The target is a response regulator transcription factor from Bacteroidota, possibly just one domain of it.

Target sequence: MKELYDGGSPMSANIARKLVNLVRDTGKETAFMDVLSNREKEILQLLAKGLLYKEIANQLQITTGTVRVHIHKIYEKLHVQNRTEAINKAFGK

Starting antibody Fv, with VH and VL each numbered sequentially: VH: QVQLVQSGSELKKPGASVRISCKASGYTFTDYIINWVRQAPGQGLEWMGWIYPANGETTYAQAFTGRFVFSLDTSVNTAYLQINSLEAGDTAVYYCARIDEDIEEGFAYWGQGTLVTVSS VL: QSALTQPPSASGSPGQSVTISCTGTSSDVGGNNDVSWYQQHPGSAPKLIIYEDSKRPSGVPDRFSGSKSGNTASLTVSGLQAEDEADYYCSSDLGGIKYVFGGGTKLTVL

Structure prediction before any mutation:
């Protein structure tokens, strides 16, 4: 299957295919979650609950610097610019 | 008492290189991202990017991808900014900065700044 | 990244209030991103005076206040004092841990 990059869209064809399958199976989480590591998923789920970076760090027993680096990677992998876009893309609102 | 202490001012010729240091104290160096900020004379602040001491990861703002290199020496709690192939337009004060643990997006701690002057 | 737009100067008399604007886009100031404000006296590093749009760090007087509406953030300095004469910069994050600054405003106390 040919992988396509859309110049204004961050979604590849492989990611889009996984998204369709996961939406049918899970209901809440989109296939965009599949491009994230397990730690990145945990962080994004806690962001969606409204936790501060410090609270996420304490709950996961990591530093706030590590949380911020994971958030940077989450946003790069999802091709989003902010928390609201990341949550909408990962969870469908 | 978080402190960021930077190296002294530098006078350089175009085409030379410079390395600015930022020595951290009062906290665990590897726990926090170090940001770099430039201020050209009479101009505003520009965010240059950051380095994460725990693993050496970097991000550069688009204008600073190339001649600007962030690095670390964790044995002495120090971050470095190297500027290669200096140009007159690189004349500026360069700051290192860090967030506070309780402040998510604001730089609460700043180095005193390092003036780099590039003059022929 | 484009700088946020601030007026180049502002002024007021002692005891008055001055508001400094900081206008960005839906990708930064208007994008559910946090705005910070910094005060810088000549020869000194910037000092954080507002974070998360409207919060003050410990030790910053409550006559400094911040607000945000749409793509515009505002810093209001009330009860102006001579020591408030400085340069003021806004900043916004750009999708997390990336940042952009405004061009700066020189505040003069008359």
């Amino acid at each position: 299957m040919k992988e396509l990059y859309d110049g204004g869209s961050p979604m590849s064809a492989n990611i889009a295919r996984k998204l369709v399958n996961l939406v049918r199976d899970t209901g809440k989480e989109t296939a965009f979650m599949d491009v994230l590591s397990n730690r990145e998923k945990e962080i994004l789920q806690l962001l969606a609950k409204g936790l501060l970076y410090k609270e996420i760090a304490n709950q996961l027993q990591i530093t706030t610097g590590t949380v911020r680096v994971h958030i940077h990677k989450i946003y790069e992998k999802l091709h989003v610019q902010n928390r609201t876009e990341a949550i909408n893309k990962a969870f469908g609102k | 008492q978080v402190q960021l202490v930077q190296s002294g001012s530098e006078l350089k010729k175009p085409g030379a290189s410079v390395r600015i240091s930022c020595k951290a104290s009062g906290y665990t160096f590897t726990d926090y991202i170090i940001n770099w900020v430039r201020q050209a004379p009479g101009q505003g602040l520009e965010w240059m990017g950051w380095i994460y001491p725990a693993n050496g990861e970097t991000t550069y703002a688009q204008a600073f991808t190339g001649r600007f290199v962030f690095s670390l020496d964790t044995s002495v709690n120090t971050a470095y900014l190297q500027i290669n192939s200096l140009e007159a337009g690189d004349t500026a004060v360069y700051y290192c900065a860090r967030i506070d643990e309780d402040i998510e997006e604001g730089f609460a701690y700043w180095g005193q700044g390092t003036l780099v002057t590039v003059s022929s | 990244q484009s700088a946020l737009t601030q007026p180049p100067s502002a002024s007021g008399s002692p005891g008055q209030s001055v508001t400094i604007s900081c206008t960005g886009t839906s990708s930064d100031v208007g994008g559910n991103n946090d705005v910070s404000w910094y005060q810088q006296h000549p020869g000194s590093a910037p000092k954080l005076i507002i974070y998360e749009d409207s919060k003050r760090p410990s030790g910053v007087p409550d006559r400094f206040s911040g607000s945000k509406s749409g793509n515009t953030a505002s810093l209001t300095v009330s009860g102006l004092q001579a020591e408030d004469e400085a340069d003021y910069y806004c900043s916004s994050d750009l999708g997390g841990i990336k940042y952009v600054f405004g061009g700066g405003t020189k505040l003069t106390v008359l």

All the structures and effects on binding described here come from computational prediction, not from laboratory measurement.

The first candidate makes two VH changes, W to T at position 50 and E to L at position 57. It is predicted to be a worse binder than the parent sequence, which for now is the starting design. In the parent, W50 lies against the target's V69 and H72, and E57 forms a salt bridge with its K73. Threonine offers much less surface and leucine has no charge, so either change could be responsible. The candidate cannot be placed reliably on the target.

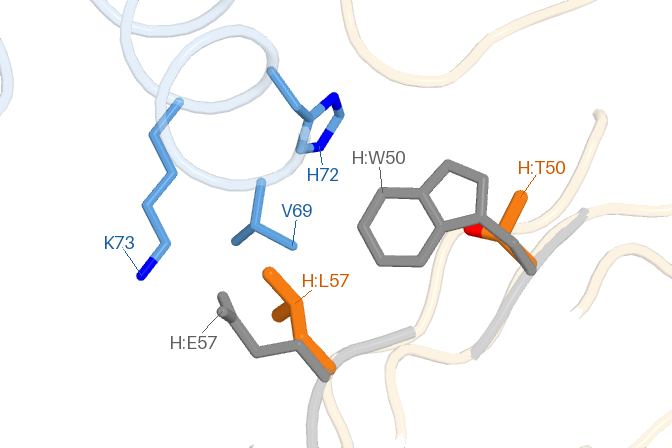
VH W to T at position 50 and E to L at position 57, overlaid on the parent's pose near V69, H72 and K73, with old side chains gray, new ones orange and target residues blue. Each close-up shows one of several predicted models, with close polar atoms joined by dashes; a bond that most other predictions lack is treated as absent in the text.

Carrying G to A at position 96 and Y to W at position 99, both in VL, the antibody is expected to bind worse than the parent sequence. G96 only grazes the target's Y75 and Q81, and Y99 only grazes its R68. Both replacements add bulk, perhaps where there is little room, but the modelled complex is too uncertain to tell.

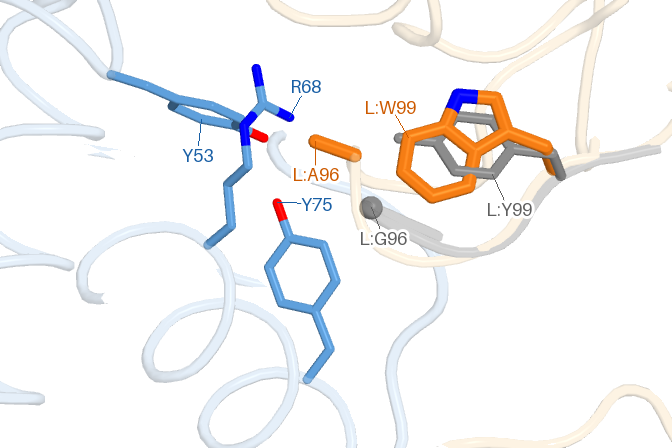
VL G to A at position 96 and Y to W at position 99, overlaid near target Y53, R68 and Y75.

After N to S at position 33 of VL, predicted binding is weaker than the parent's. The asparagine sits just within reach of the target's Q81 and N82, and the serine version yields no trustworthy arrangement. Such faint contacts do little to explain the loss.

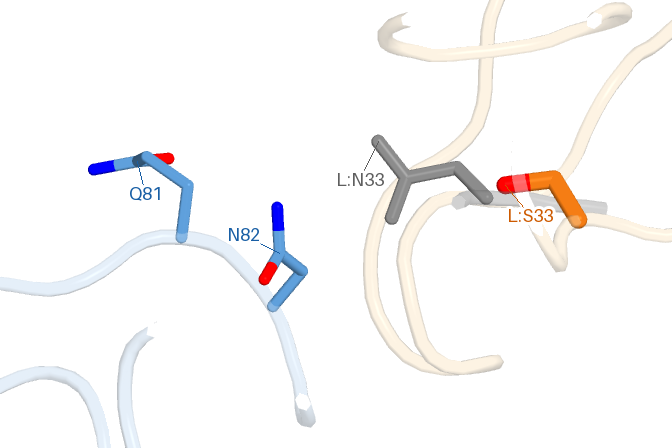
VL N to S at position 33, beside target Q81 and N82.

In the predictions, combining D to S at position 31 of VH with I to K at position 97 of VL appears to compromise binding. D31 rests on the target's T63 and makes a backbone hydrogen bond with its G65, while I97 leans on its R68 and H72. A lysine would put positive charge beside that arginine, a plausible liability. The new placement is uncertain, however, and the two effects cannot be separated.

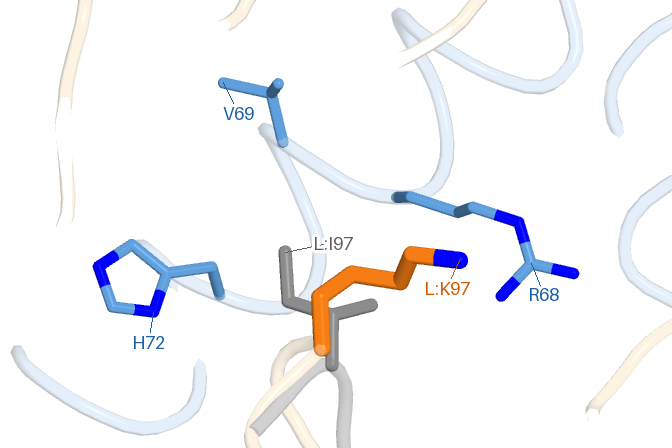
VL I to K at position 97, overlaid near target R68, V69 and H72.

A candidate with Y to A at position 52 and E to D at position 104, both in VH, performs worse than the parent sequence in the modelling. Y52 hydrogen bonds to the target's T63 and T66 and covers its G65, T66 and V69. E104 lies along the target's L52 and Y53, forms a salt bridge with R83, and hydrogen bonds to the Y53 backbone and, through its own backbone, to R68. Alanine removes the ring and hydroxyl, and aspartate keeps the charge but shortens its reach. No dependable complex emerges.

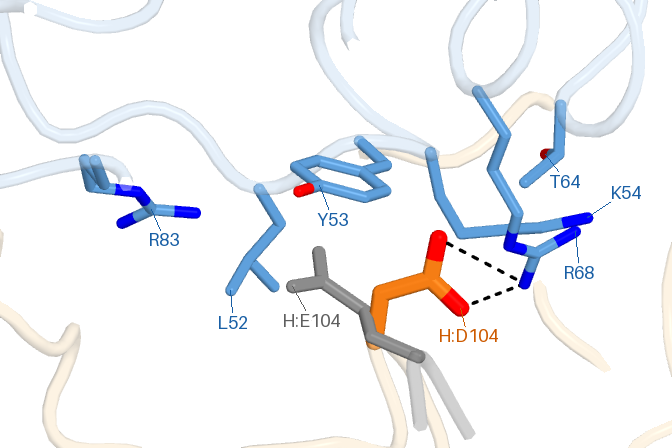
VH E to D at position 104, among target L52, Y53, K54, T64, R68 and R83.

With I to L at position 33 of VH, the antibody is predicted to be a better binder than the parent sequence. Both side chains sit against the target's R68, so the contacts offer no clear explanation. Leucine branches farther from the backbone and may simply fit more comfortably. This candidate becomes the parent.

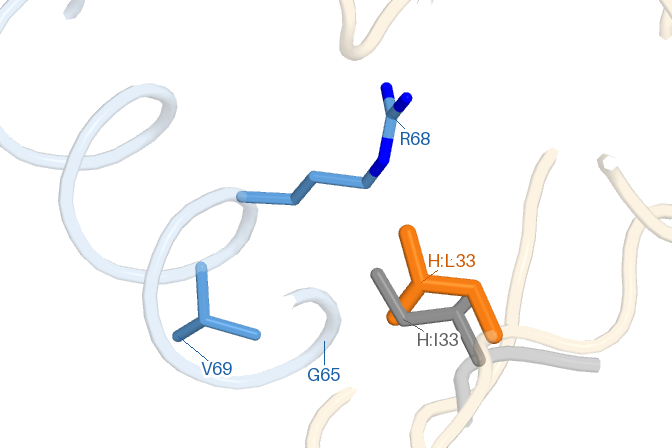
VH I to L at position 33, near target G65, R68 and V69.

Carrying I to H at position 99 of VH, the next candidate is expected to bind far better than its parent. The isoleucine in CDR-H3 hardly reaches the target's R68, whereas histidine presses against it and forms a hydrogen bond. An uncharged histidine can offer an arginine both a flat face and an acceptor nitrogen, which probably accounts for the gain. VL N33 also settles against the target's N82, while VH E105 gives up its salt bridge with R68. H99 is carried forward.

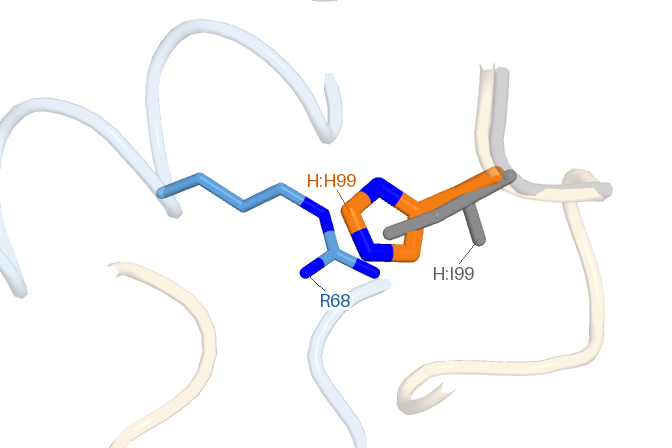
VH I to H at position 99, beside target R68.

After Y to A at position 52 of VH and K to P at position 98 of VL, computed binding is far below the parent's. Of the tyrosine's hydrogen bonds and close contacts, only a faint touch on the target's V69 remains. The antibody shifts, losing the salt bridge from VH E104 to target R83 and the contacts of VL N33 and G95 with target N82 and Y53. Removing the tyrosine is the likelier cause, since neither K98 nor P98 steadily contacts the target here, but proline could also distort CDR-L3.

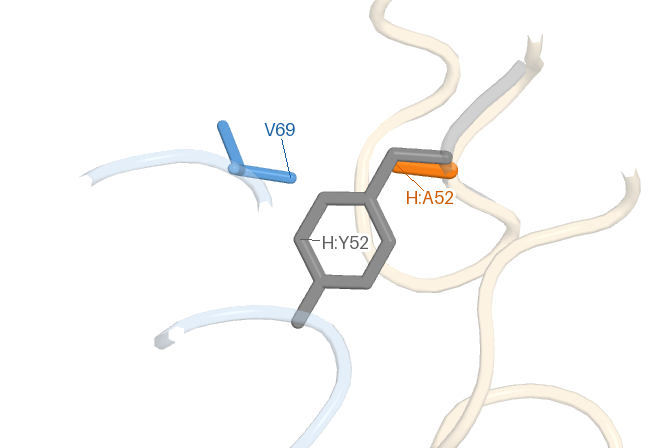
VH Y to A at position 52, near target V69, with the parent overlaid on the new pose.

In the modelling, I to Q at position 97 of VL appears to compromise binding severely. In this parent, the isoleucine nestles among the target's R68, I71, H72 and Y75. A polar amide may be a poor substitute for that hydrophobic contact in this setting, though the candidate has no reliable placement to inspect.

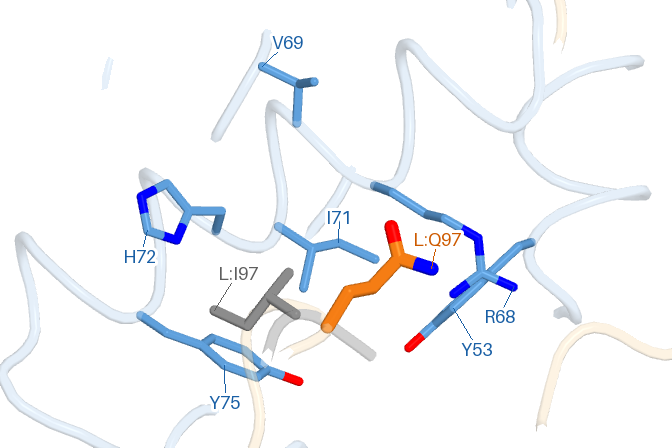
VL I to Q at position 97, overlaid near target R68, I71, H72 and Y75.

The candidate with E to W at position 104 of VH is predicted to perform far worse than the parent sequence. Tryptophan cannot replace the glutamate's salt bridge with the target's R83, and its large ring may crowd the space by target L52 and Y53. Where this antibody would sit remains unresolved.

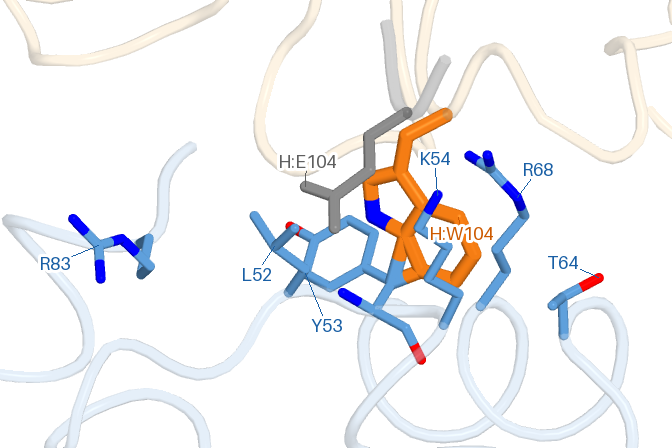
VH E to W at position 104, among target L52, Y53, K54, R68 and R83.

Two VH changes, A to G at position 54 and E to D at position 101, give a better predicted binder than the parent sequence. Position 54 has no lasting target contact either way. E101 lies against the target's K54, while the shorter D101 only brushes K54 and T64. These contacts do not explain the improvement, and neither change can be credited alone. Both enter the parent.

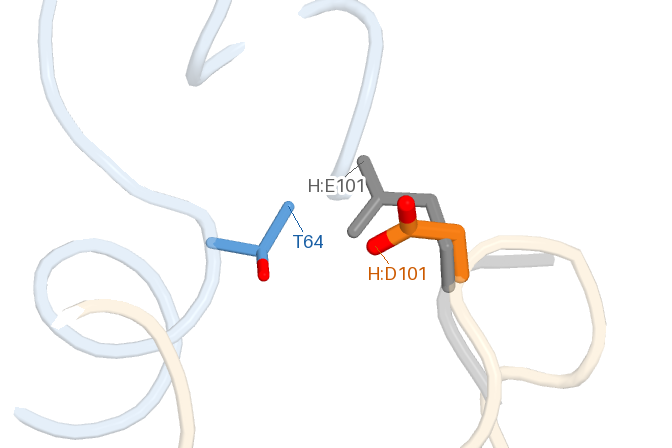
VH E to D at position 101, near target T64, with the parent overlaid on the new pose.

Carrying H to I at position 99 of VH, a return to the original residue, the antibody is expected to bind worse than its parent. Both residues contact the target's R68 in this comparison. VH D101 gains a hydrogen bond to target T64, but VL G95 loses its backbone bond with target Q81. Histidine is thus preferred in two backgrounds, though a direct hydrogen bond need not be the whole reason.

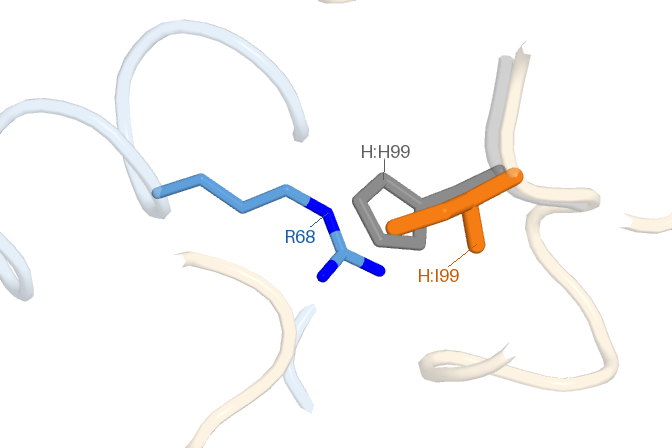
VH H to I at position 99, beside target R68.

After E to V at position 104 of VH and N to Y at position 32 of VL, predicted binding is far weaker than the parent's. Valine keeps only the backbone hydrogen bond to the target's R68. VL position 32 leaves the target's T84, and the tyrosine instead meets its R17 and K18 and hydrogen bonds to its N21. The antibody moves, and VL N33 and G95 lose their bonds to target N82 and Q81. The new contacts apparently do not make up for the old ones.

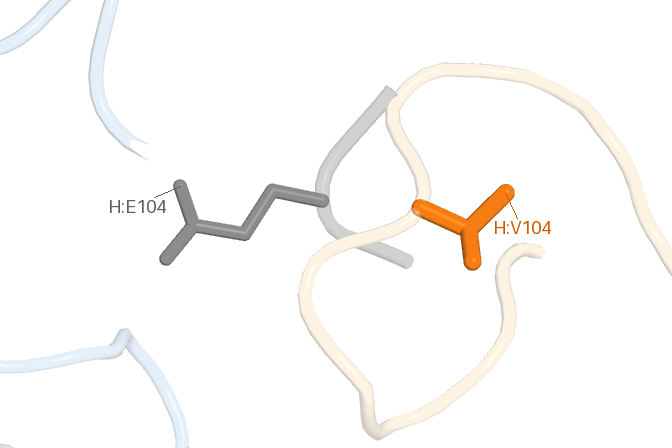
VH E to V at position 104, with the parent overlaid on the new pose.

In the predictions, Y to F at position 32 of VH together with I to L at position 97 of VL appears to harm binding greatly. Y32 skims the target's T64 and G65, and F32 skims only T64. L97 keeps the isoleucine's contact with target H72 and adds R68. Further contacts appear elsewhere, including a hydrogen bond from VL N32 to target T84, so the contacts do not account for the drop. Even conservative swaps that add contacts can fare badly.

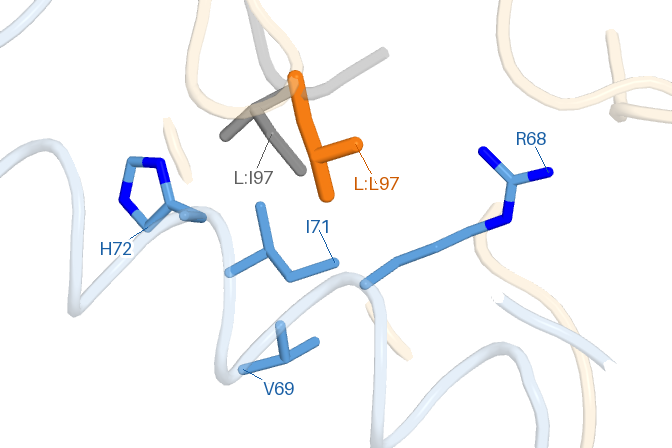
VL I to L at position 97, near target R68, V69, I71 and H72.

A candidate pairing T to Y at position 59 of VH with I to Q at position 97 of VL performs better than the parent sequence in the modelling. Y59 gives up the threonine's hydrogen bond to the target's H72 but stays against it. Position 97 turns from H72 to the target's R68, where the glutamine lies alongside and forms a hydrogen bond. VH L33 also reaches target G65, and VL N33 bonds to the backbone of target Q81.

The same glutamine fared far worse alone in an earlier parent, so its value seems to depend on context. Y59 may take over at H72 and free it to engage R68, although VH G54 and D101 have also arrived since then. Both changes are carried forward.

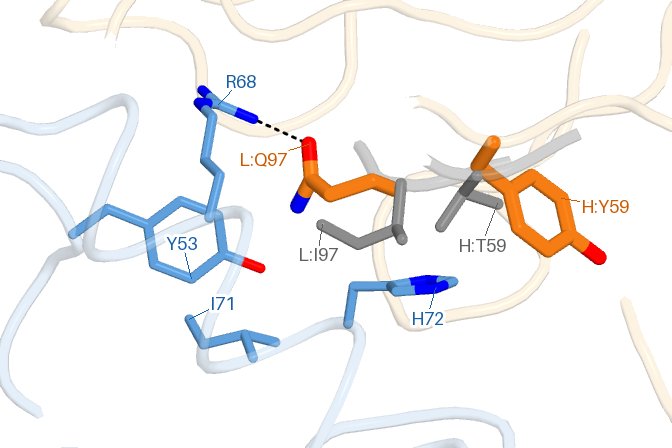
VH T to Y at position 59 and VL I to Q at position 97, near target Y53, R68, I71 and H72.

With L to F at position 33 of VH, the antibody is predicted to be a far worse binder than the parent sequence. Leucine fits against the target's G65 and R68, while phenylalanine meets its V69 instead. The antibody shifts, VH W50 loses V69, and VH H99 loses its hydrogen bond to R68. The ring is probably too large for a space that accepts isoleucine and prefers leucine.

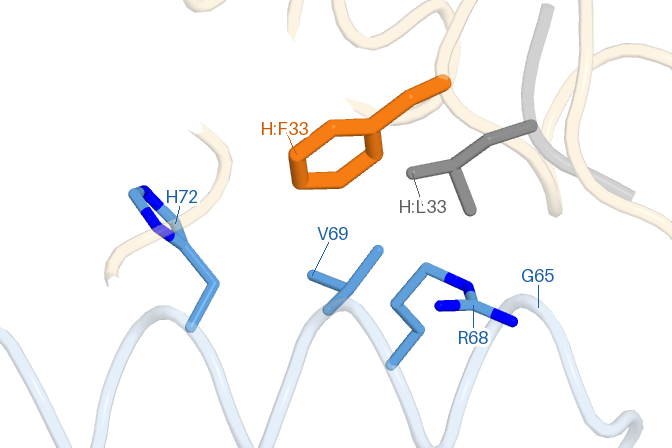
VH L to F at position 33, near target G65, R68, V69 and H72.

Carrying E to L at position 104 of VH, the antibody is expected to bind far worse than its parent, and it cannot be positioned with any certainty. Leucine is close to glutamate in size but cannot pair with the target's R83 or hydrogen bond to its Y53 backbone. Taken with the other replacements here, this suggests that both charge and reach matter.

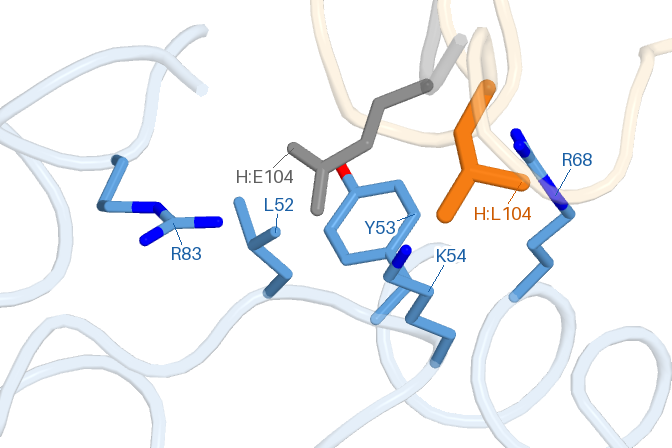
VH E to L at position 104, overlaid near target L52, Y53, K54, R68 and R83.

After Q to E at position 97 of VL, computed binding is far below the parent's. An acid might seem a natural partner for the target's R68, which the glutamine touches and hydrogen bonds to, yet no convincing complex forms. The cost of partly burying a charge, in an antibody with an already acidic CDR-H3, is one possible reason.

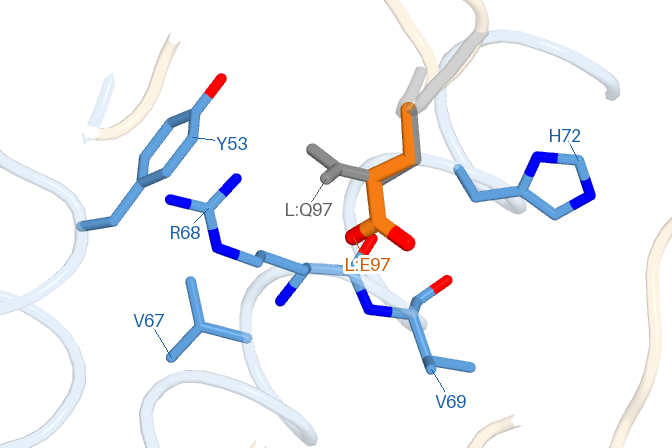
VL Q to E at position 97, overlaid near target Y53, R68, V69 and H72.

The best design overall is the candidate that introduced VH Y59 and VL Q97, and it also carries VH L33, G54, H99 and D101. It is predicted to bind far better than the starting design, with a confidently modelled interface.

Final sequence: VH: QVQLVQSGSELKKPGASVRISCKASGYTFTDYLINWVRQAPGQGLEWMGWIYPGNGETYYAQAFTGRFVFSLDTSVNTAYLQINSLEAGDTAVYYCARHDDDIEEGFAYWGQGTLVTVSS VL: QSALTQPPSASGSPGQSVTISCTGTSSDVGGNNDVSWYQQHPGSAPKLIIYEDSKRPSGVPDRFSGSKSGNTASLTVSGLQAEDEADYYCSSDLGGQKYVFGGGTKLTVL

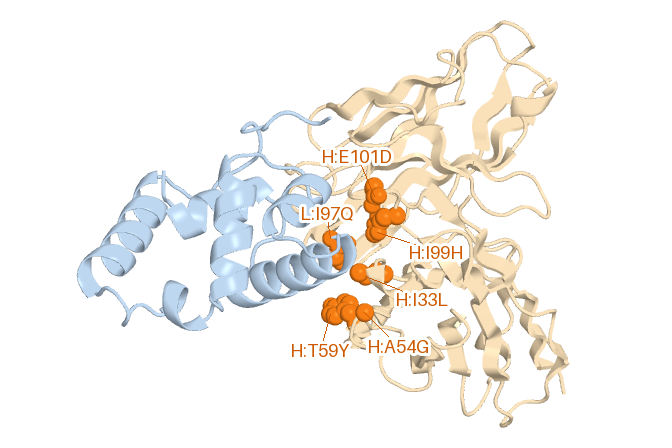
The final complex, with the target pale blue, the antibody pale orange and side chains that differ from the start as orange spheres.

For this target, the predictions favor surrounding its R68 with well-fitted, neutral side chains: leucine at VH 33, histidine at VH 99 and, when accompanied by VH Y59, glutamine at VL 97. They also favor a full-length glutamate at VH 104 to reach the target's R83 and Y53.

The aromatics VH W50, Y52 and Y59 cover the target's surface from T63 to H72, though none was tested alone. Salt bridges join VH E57, VH D102 and VL K98 to the target's K73, K54 and E76, respectively. VL N32, N33 and G95 supply hydrogen bonds around its Q81 and T84.

The predictions argue against phenylalanine at VH 33, serine at VL 33, a charge at VL 97, stripping VH 50 or 52 of its ring, and every replacement tried at VH 104. Fit and context appear to count for more than simply adding contacts.